# Editing a nanobody against a cotton repeat protein

The target is a pentacotripeptide-repeat region of PRORP domain-containing protein from cotton (Gossypium), possibly a single domain of it. Its site is a largely hydrophobic helical surface with an adjoining loop.

Target sequence: MLKGLCKTGNTGRAVRFLRLMESRGYEPNIVAYNTILDCLCKNGLLKEALDLFSEVKVKGIRPDIFTYTCLIHGMCFGPAGGGNKAFE

Starting nanobody: QVQLQESGGGLVQAGGSLRLSCAASGRTSSIKPMAWFRQTPGKEREFVAAIRLSDGGTLYADSVKGRLTISRGNAKNTVSLQMNVLKPDDTAVYYCAAFSLEGSITPSYWGQGTQVTVSS

A model of the two together, with the target as the first chain:
Amino acid sequence: MLKGLCKTGNTGRAVRFLRLMESRGYEPNIVAYNTILDCLCKNGLLKEALDLFSEVKVKGIRPDIFTYTCLIHGMCFGPAGGGNKAFE
Amino acid sequence: QVQLQESGGGLVQAGGSLRLSCAASGRTSSIKPMAWFRQTPGKEREFVAAIRLSDGGTLYADSVKGRLTISRGNAKNTVSLQMNVLKPDDTAVYYCAAFSLEGSITPSYWGQGTQVTVSS
């Protein structure tokens, strides 16, 4: 489901679908977050990816190596789109 | 083909400091961010810090924030990791890594690693 929305460029809808899952009692795991993070980074939305990453940390969900490599790979697509907040 | 060479590892007492360095050589034009990872025996490799070479933007793991600082070195395609207030838990092999646009989300290149040992 999430991968399909991301492939079609519907990143906003993918995030909304994640929110619906949460509101219905599903607790997203790191795999679900990594899927959306990867999608955001590949679509050049690094600021949005860093915001979502901050949420992962606030919720106590442990980032893994794929979480960080998605974000680092997002750095390849140009200057930071969302400023330097997550880089501090 | 890119070669990464780490230096600066060694033995240090808790509370001490070390500076690691990594230089990239070879066909470096495709390299974008460089990063440090570390690994202790029996555990998976863990992200430490990354820096985008073009503008110096950084990313840190929470476990090292405030104590370890990644920066661009004096030479092109060189990064360093300043390690302050070292703890025994920082003992690991530290690996330099480089990423390119052509690669997947995994690093395109890895160094051989440099051992950092922090004694109590």

Every structure and outcome here comes from computation, and none is measured. Numbering is sequential along each chain and follows no antibody scheme. Each candidate edits the incumbent, meaning the best binder so far.

## 1. L to F at position 101

Verdict on this CDR3 edit?

Result: Predicted to be neutral. Leucine rests on target F77, whereas phenylalanine meets target I72, H73 and C76, and binder W110 reaches target I65. The broader contact brings no clear advantage, so the starting design remains the incumbent.

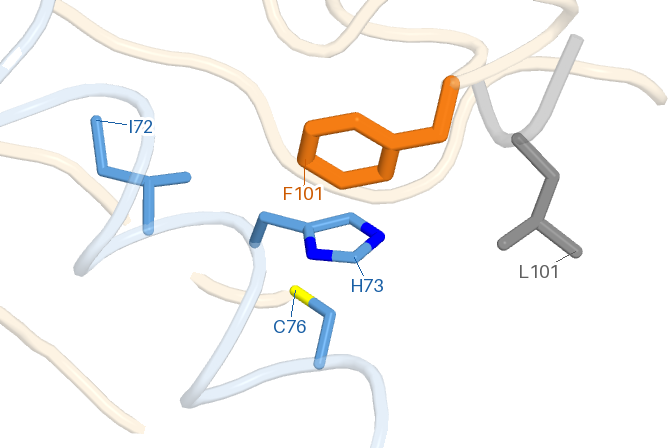
L to F at position 101, with the old side chain gray, the new one orange, and target I72, H73 and C76 blue. Dashes in these pictures mark polar contacts in a single prediction; a bond that most other predictions lack is treated as absent in the text.

## 2. S to Y at position 100

Would you expect this CDR3 edit to loosen the binder's hold?

Result: No, the modelled hold is about the same. Serine grazes target C76, while tyrosine finds no lasting partner. Binder A50 gains target M75, and binder T106 replaces I105 against target H73. The edit is dropped.

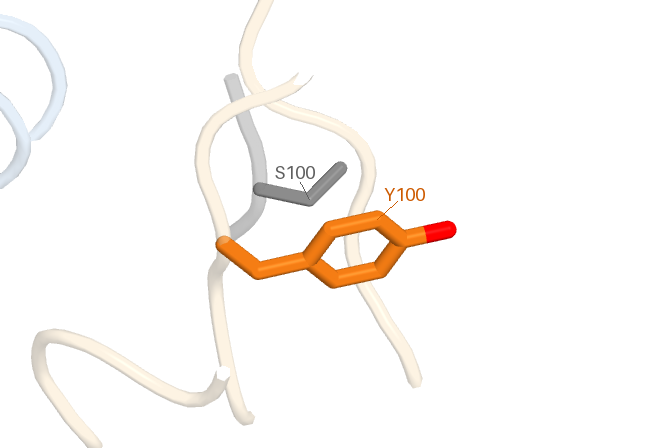
S to Y at position 100, with no target residue close enough to draw.

## 3. R to L at position 52

If this CDR2 edit is the only difference from the incumbent, does binding remain the same?

Result: No, it is predicted to decrease. Arginine lies against target M75 and hydrogen-bonds to its backbone. The leucine candidate cannot be placed reliably, but its side chain cannot make that bond, a plausible cost.

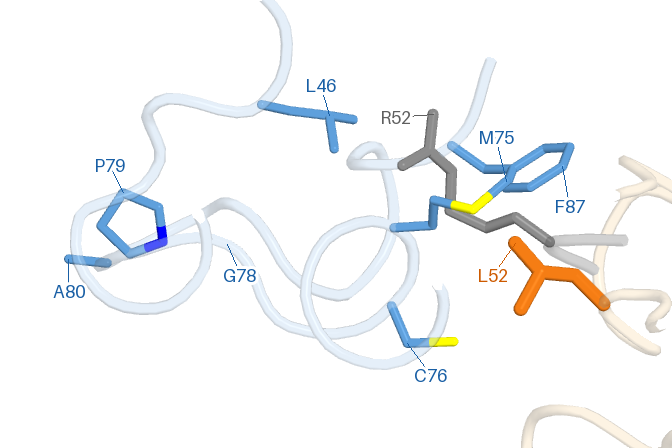
R to L at position 52, near target M75, C76 and P79.

## 4. G to H at position 103

What's the binding verdict on this CDR3 edit?

Result: Indifferent, with no real change predicted. Glycine's backbone hydrogen-bonds to target H73, while histidine keeps no steady contact, suggesting that the bond is dispensable. The incumbent stays.

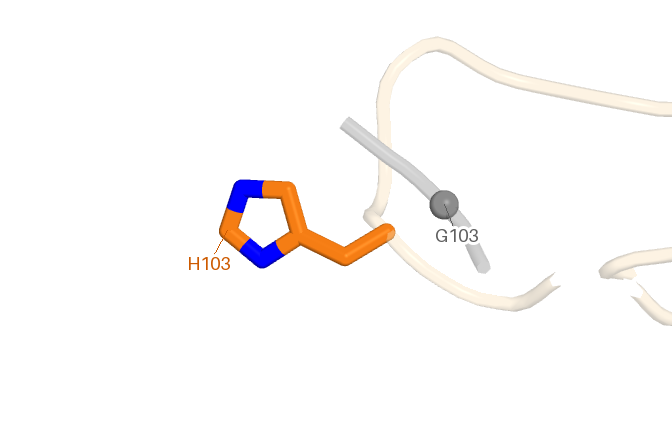
G to H at position 103, with no target residue within drawing range.

## 5. T to L at position 58

Where does this CDR2 candidate stand relative to the incumbent?

Result: Level in predicted binding, so threonine stays. Threonine brushes target A86 and F87, and leucine only skims target K85 and F87, apparently burying little of its extra hydrophobic surface.

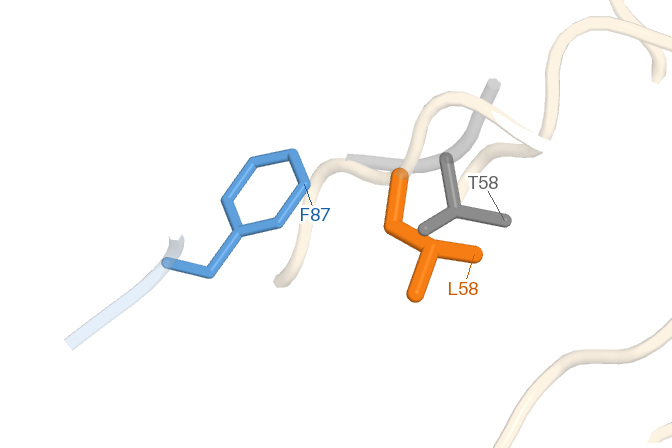
T to L at position 58, beside target F87.

## 6. I to V at position 105

What's the likely effect of this CDR3 edit?

Result: No real change is expected. Isoleucine leans on target H73. Valine keeps that contact, adds target F66 and C70, and hydrogen-bonds through its backbone to target T69. These additions leave the tie unexplained, and isoleucine stays.

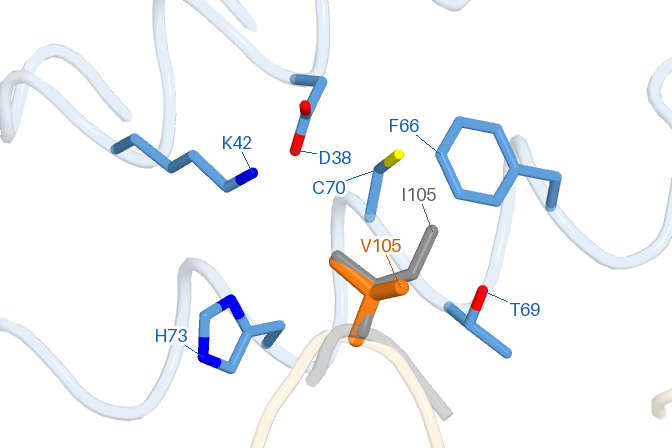
I to V at position 105, with target F66, T69, C70 and H73.

## 7. R to M at position 52

Verdict on methionine at this CDR2 position?

Result: Predicted to be detrimental, with an uncertain pose. Methionine is long and flexible but cannot reproduce arginine's hydrogen bond to the target M75 backbone, so reach alone seems insufficient.

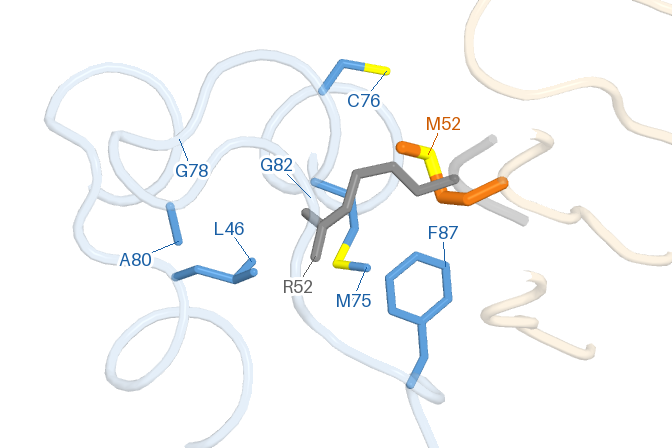
R to M at position 52, near target M75, C76 and G78.

## 8. G to I at position 103 and S to F at position 104

Would you expect these CDR3 edits to loosen the hold?

Result: Yes, the computed hold loosens. In the incumbent, G103 bonds through its backbone to target H73, which binder S104 lightly touches. The bulkier pair yields no dependable pose. Crowding is possible, but neither edit can be blamed individually.

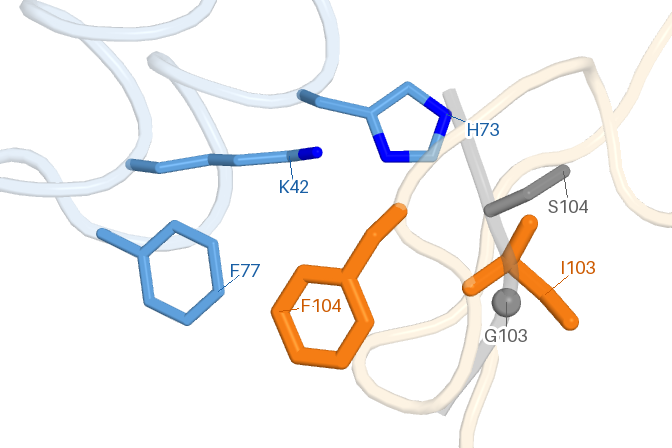
G to I at position 103 and S to F at position 104, with target K42, H73 and F77.

## 9. K to R at position 32 and L to S at position 101

With only these differences from the incumbent, does binding remain the same?

Result: Yes, roughly, in the prediction. In CDR1, arginine preserves lysine's contact with target C76. In CDR3, serine gives up leucine's packing against target F77. Neither edit is kept.

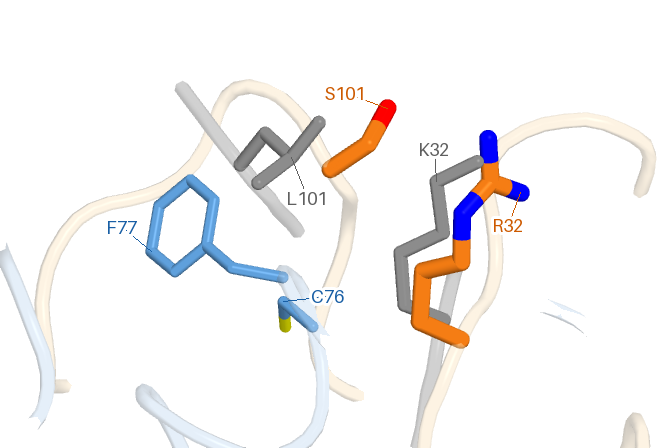
K to R at position 32 and L to S at position 101, with target C76 and F77.

## 10. R to Y at position 52

What's the binding verdict on tyrosine in this CDR2 position?

Result: Unfavorable, with far weaker predicted binding and no trustworthy pose. Tyrosine can donate a hydrogen bond, but its rigid ring probably cannot approach the target M75 backbone as arginine does.

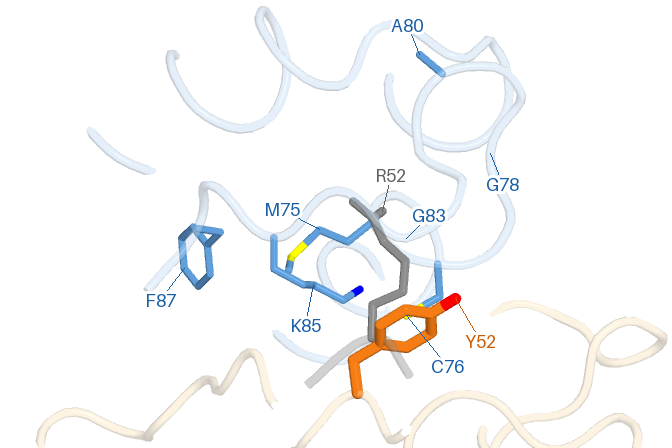
R to Y at position 52, near target M75, C76 and F87.

## 11. L to S at position 59

Where does this CDR2 edit leave the candidate?

Result: Behind the incumbent in predicted binding. Leucine sits against target F87. The new pose is unresolved, but small, polar serine presumably sacrifices that hydrophobic contact.

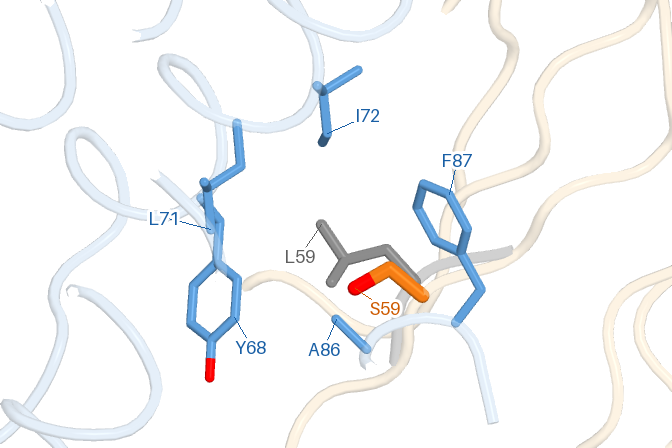
L to S at position 59, laid onto the earlier pose beside target Y68, L71 and F87.

## 12. P to H at position 107

What's the likely effect of replacing this CDR3 proline?

Result: A predicted gain in binding, making this the new incumbent. Neither residue steadily touches the target, but the pose shifts. Binder F37, A50 and R52 gain target I72, M75 and F87 respectively, while binder P33 loses target I72 and binder I105 loses target H73. The benefit seems indirect, perhaps from releasing proline's backbone constraint.

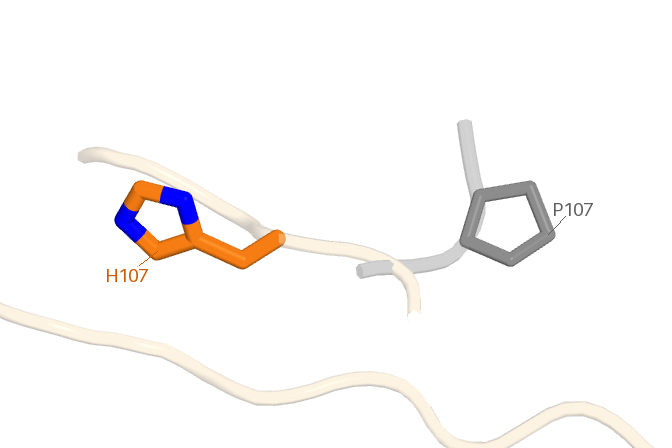
P to H at position 107, with the old binder laid onto the new pose.

## 13. S to G at position 104 and T to V at position 106

Verdict on this CDR3 pair?

Result: Predicted to be beneficial, and both edits carry forward. Position 104 grazes target F77 before and after. Valine retains threonine's contacts with target C76 and F77 and adds H73. A methyl in place of a hydroxyl may suit this largely nonpolar patch, though neither edit is tested alone.

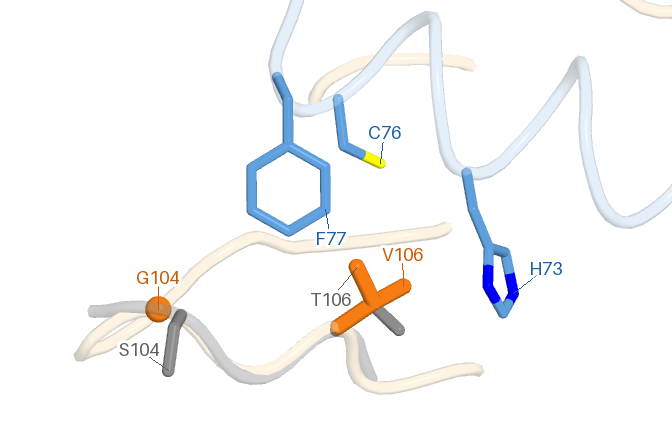
S to G at position 104 and T to V at position 106, with target H73, C76 and F77.

## 14. L to M at position 59

Would you expect methionine here to loosen the hold?

Result: Yes, the predicted hold loosens greatly. Leucine now contacts target Y68, L71 and F87; methionine trades L71 for I72, and the pose shifts. CDR1 gains contacts with target I72 and F77, but binder P33 and R52 stop packing against target M75, and binder T58 loses its backbone bond to target F87. The longer, unbranched chain may push CDR2 out of alignment.

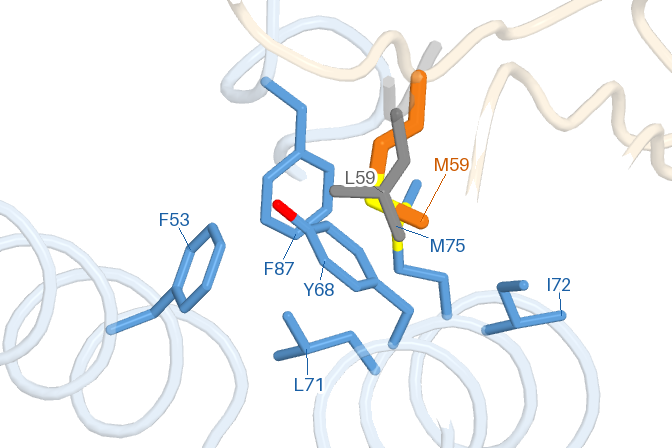
L to M at position 59, among target Y68, L71, I72 and F87.

## 15. L to I at position 59

If isoleucine is the only difference, does binding remain the same?

Result: Yes, modelled binding is similar. Isoleucine keeps target Y68 and L71 and exchanges F87 for M75, while binder A50 loses target I72. Either branched hydrophobic residue seems to fit, and leucine stays.

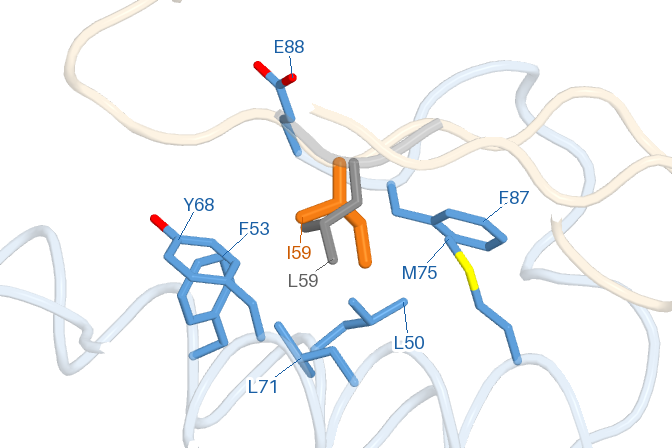
L to I at position 59, among target Y68, L71, M75 and F87.

## 16. R to L at position 52

What's the binding verdict on this edit in the current incumbent?

Result: Unfavorable, with weaker computed binding. Arginine now hydrogen-bonds to the backbone of target M75 and P79. Leucine instead meets target F53, Y68 and I72 in a different pose, which apparently fails to compensate.

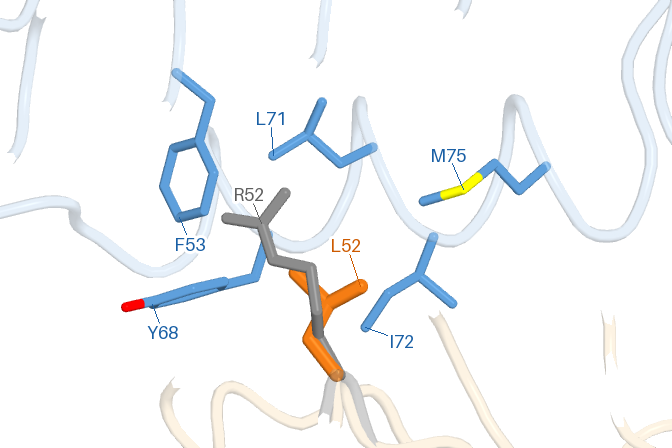
R to L at position 52, with the old binder laid onto the new pose near target F53, Y68 and I72.

## 17. P to V at position 33

Where does this CDR1 candidate stand relative to the incumbent?

Result: Ahead in predicted binding, so it takes over. Valine keeps proline's contacts with target M75 and C76 and adds I72. Binder L59 gains target M75, while binder L101 loses target C76. Valine's branches may cover this hydrophobic helix face more fully.

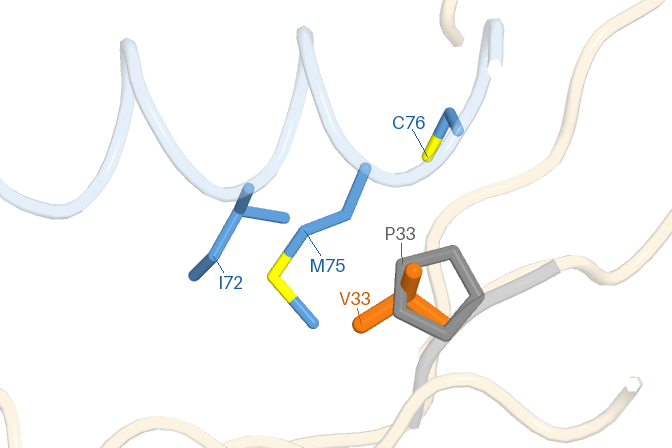
P to V at position 33, with target I72, M75 and C76.

## 18. I to T at position 51

What's the likely effect of this CDR2 edit?

Result: No real change is expected. Both residues only brush target M75, so polarity here probably matters little to the interface. Isoleucine stays.

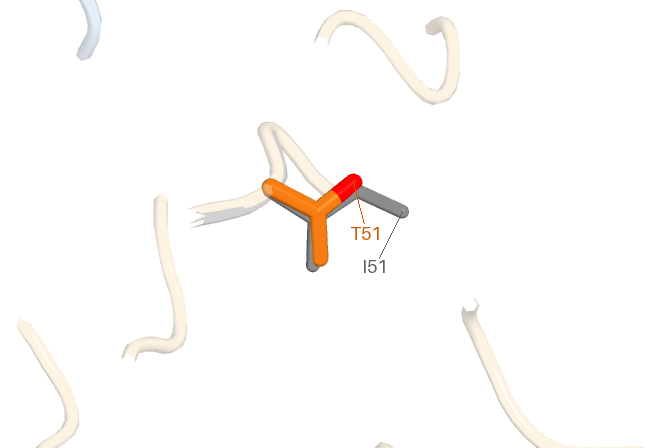
I to T at position 51, with no target residue near enough to show.

## The best design and what the target wants

Candidate 17 is the best overall, carrying V33, G104, V106 and H107. It is predicted to bind far better than the start, with moderate confidence in its modelled interface.

Final sequence: QVQLQESGGGLVQAGGSLRLSCAASGRTSSIKVMAWFRQTPGKEREFVAAIRLSDGGTLYADSVKGRLTISRGNAKNTVSLQMNVLKPDDTAVYYCAAFSLEGGIVHSYWGQGTQVTVSS

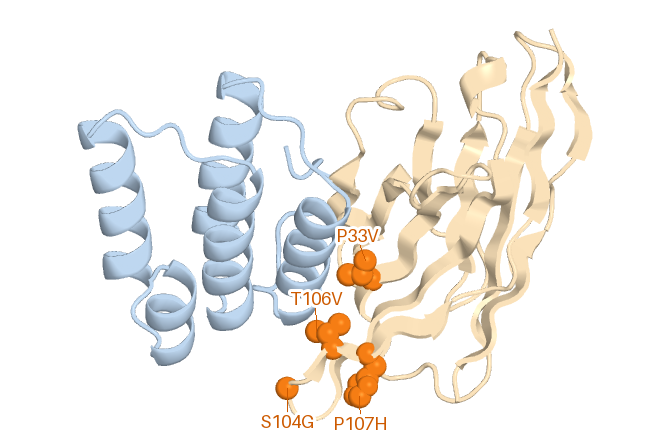
The final complex, with the target pale blue, the binder pale orange and the edited side chains as orange spheres.

The predictions favor hydrophobic cover over the target's helical surface. Binder V33, F37, F47, A50 and F99 gather around target I72, while binder V106, adopted together with G104, covers target H73, C76 and F77. Binder position 59 suits leucine or isoleucine against target Y68 and L71. At binder position 107, histidine is preferred to proline despite making no steady contact.

Polar contacts complete the modelled interface. Binder position 52 favors arginine, which reaches the backbone of target M75 and P79. Binder T58 pairs backbone to backbone with target K85 and F87, and binder D62 and K65 form salt bridges, untested by edits, with target K57 and E88 respectively.

In the binder, the predictions argue against leucine, methionine and especially tyrosine at 52, serine and especially methionine at 59, and the bulky pairing of isoleucine at 103 with phenylalanine at 104.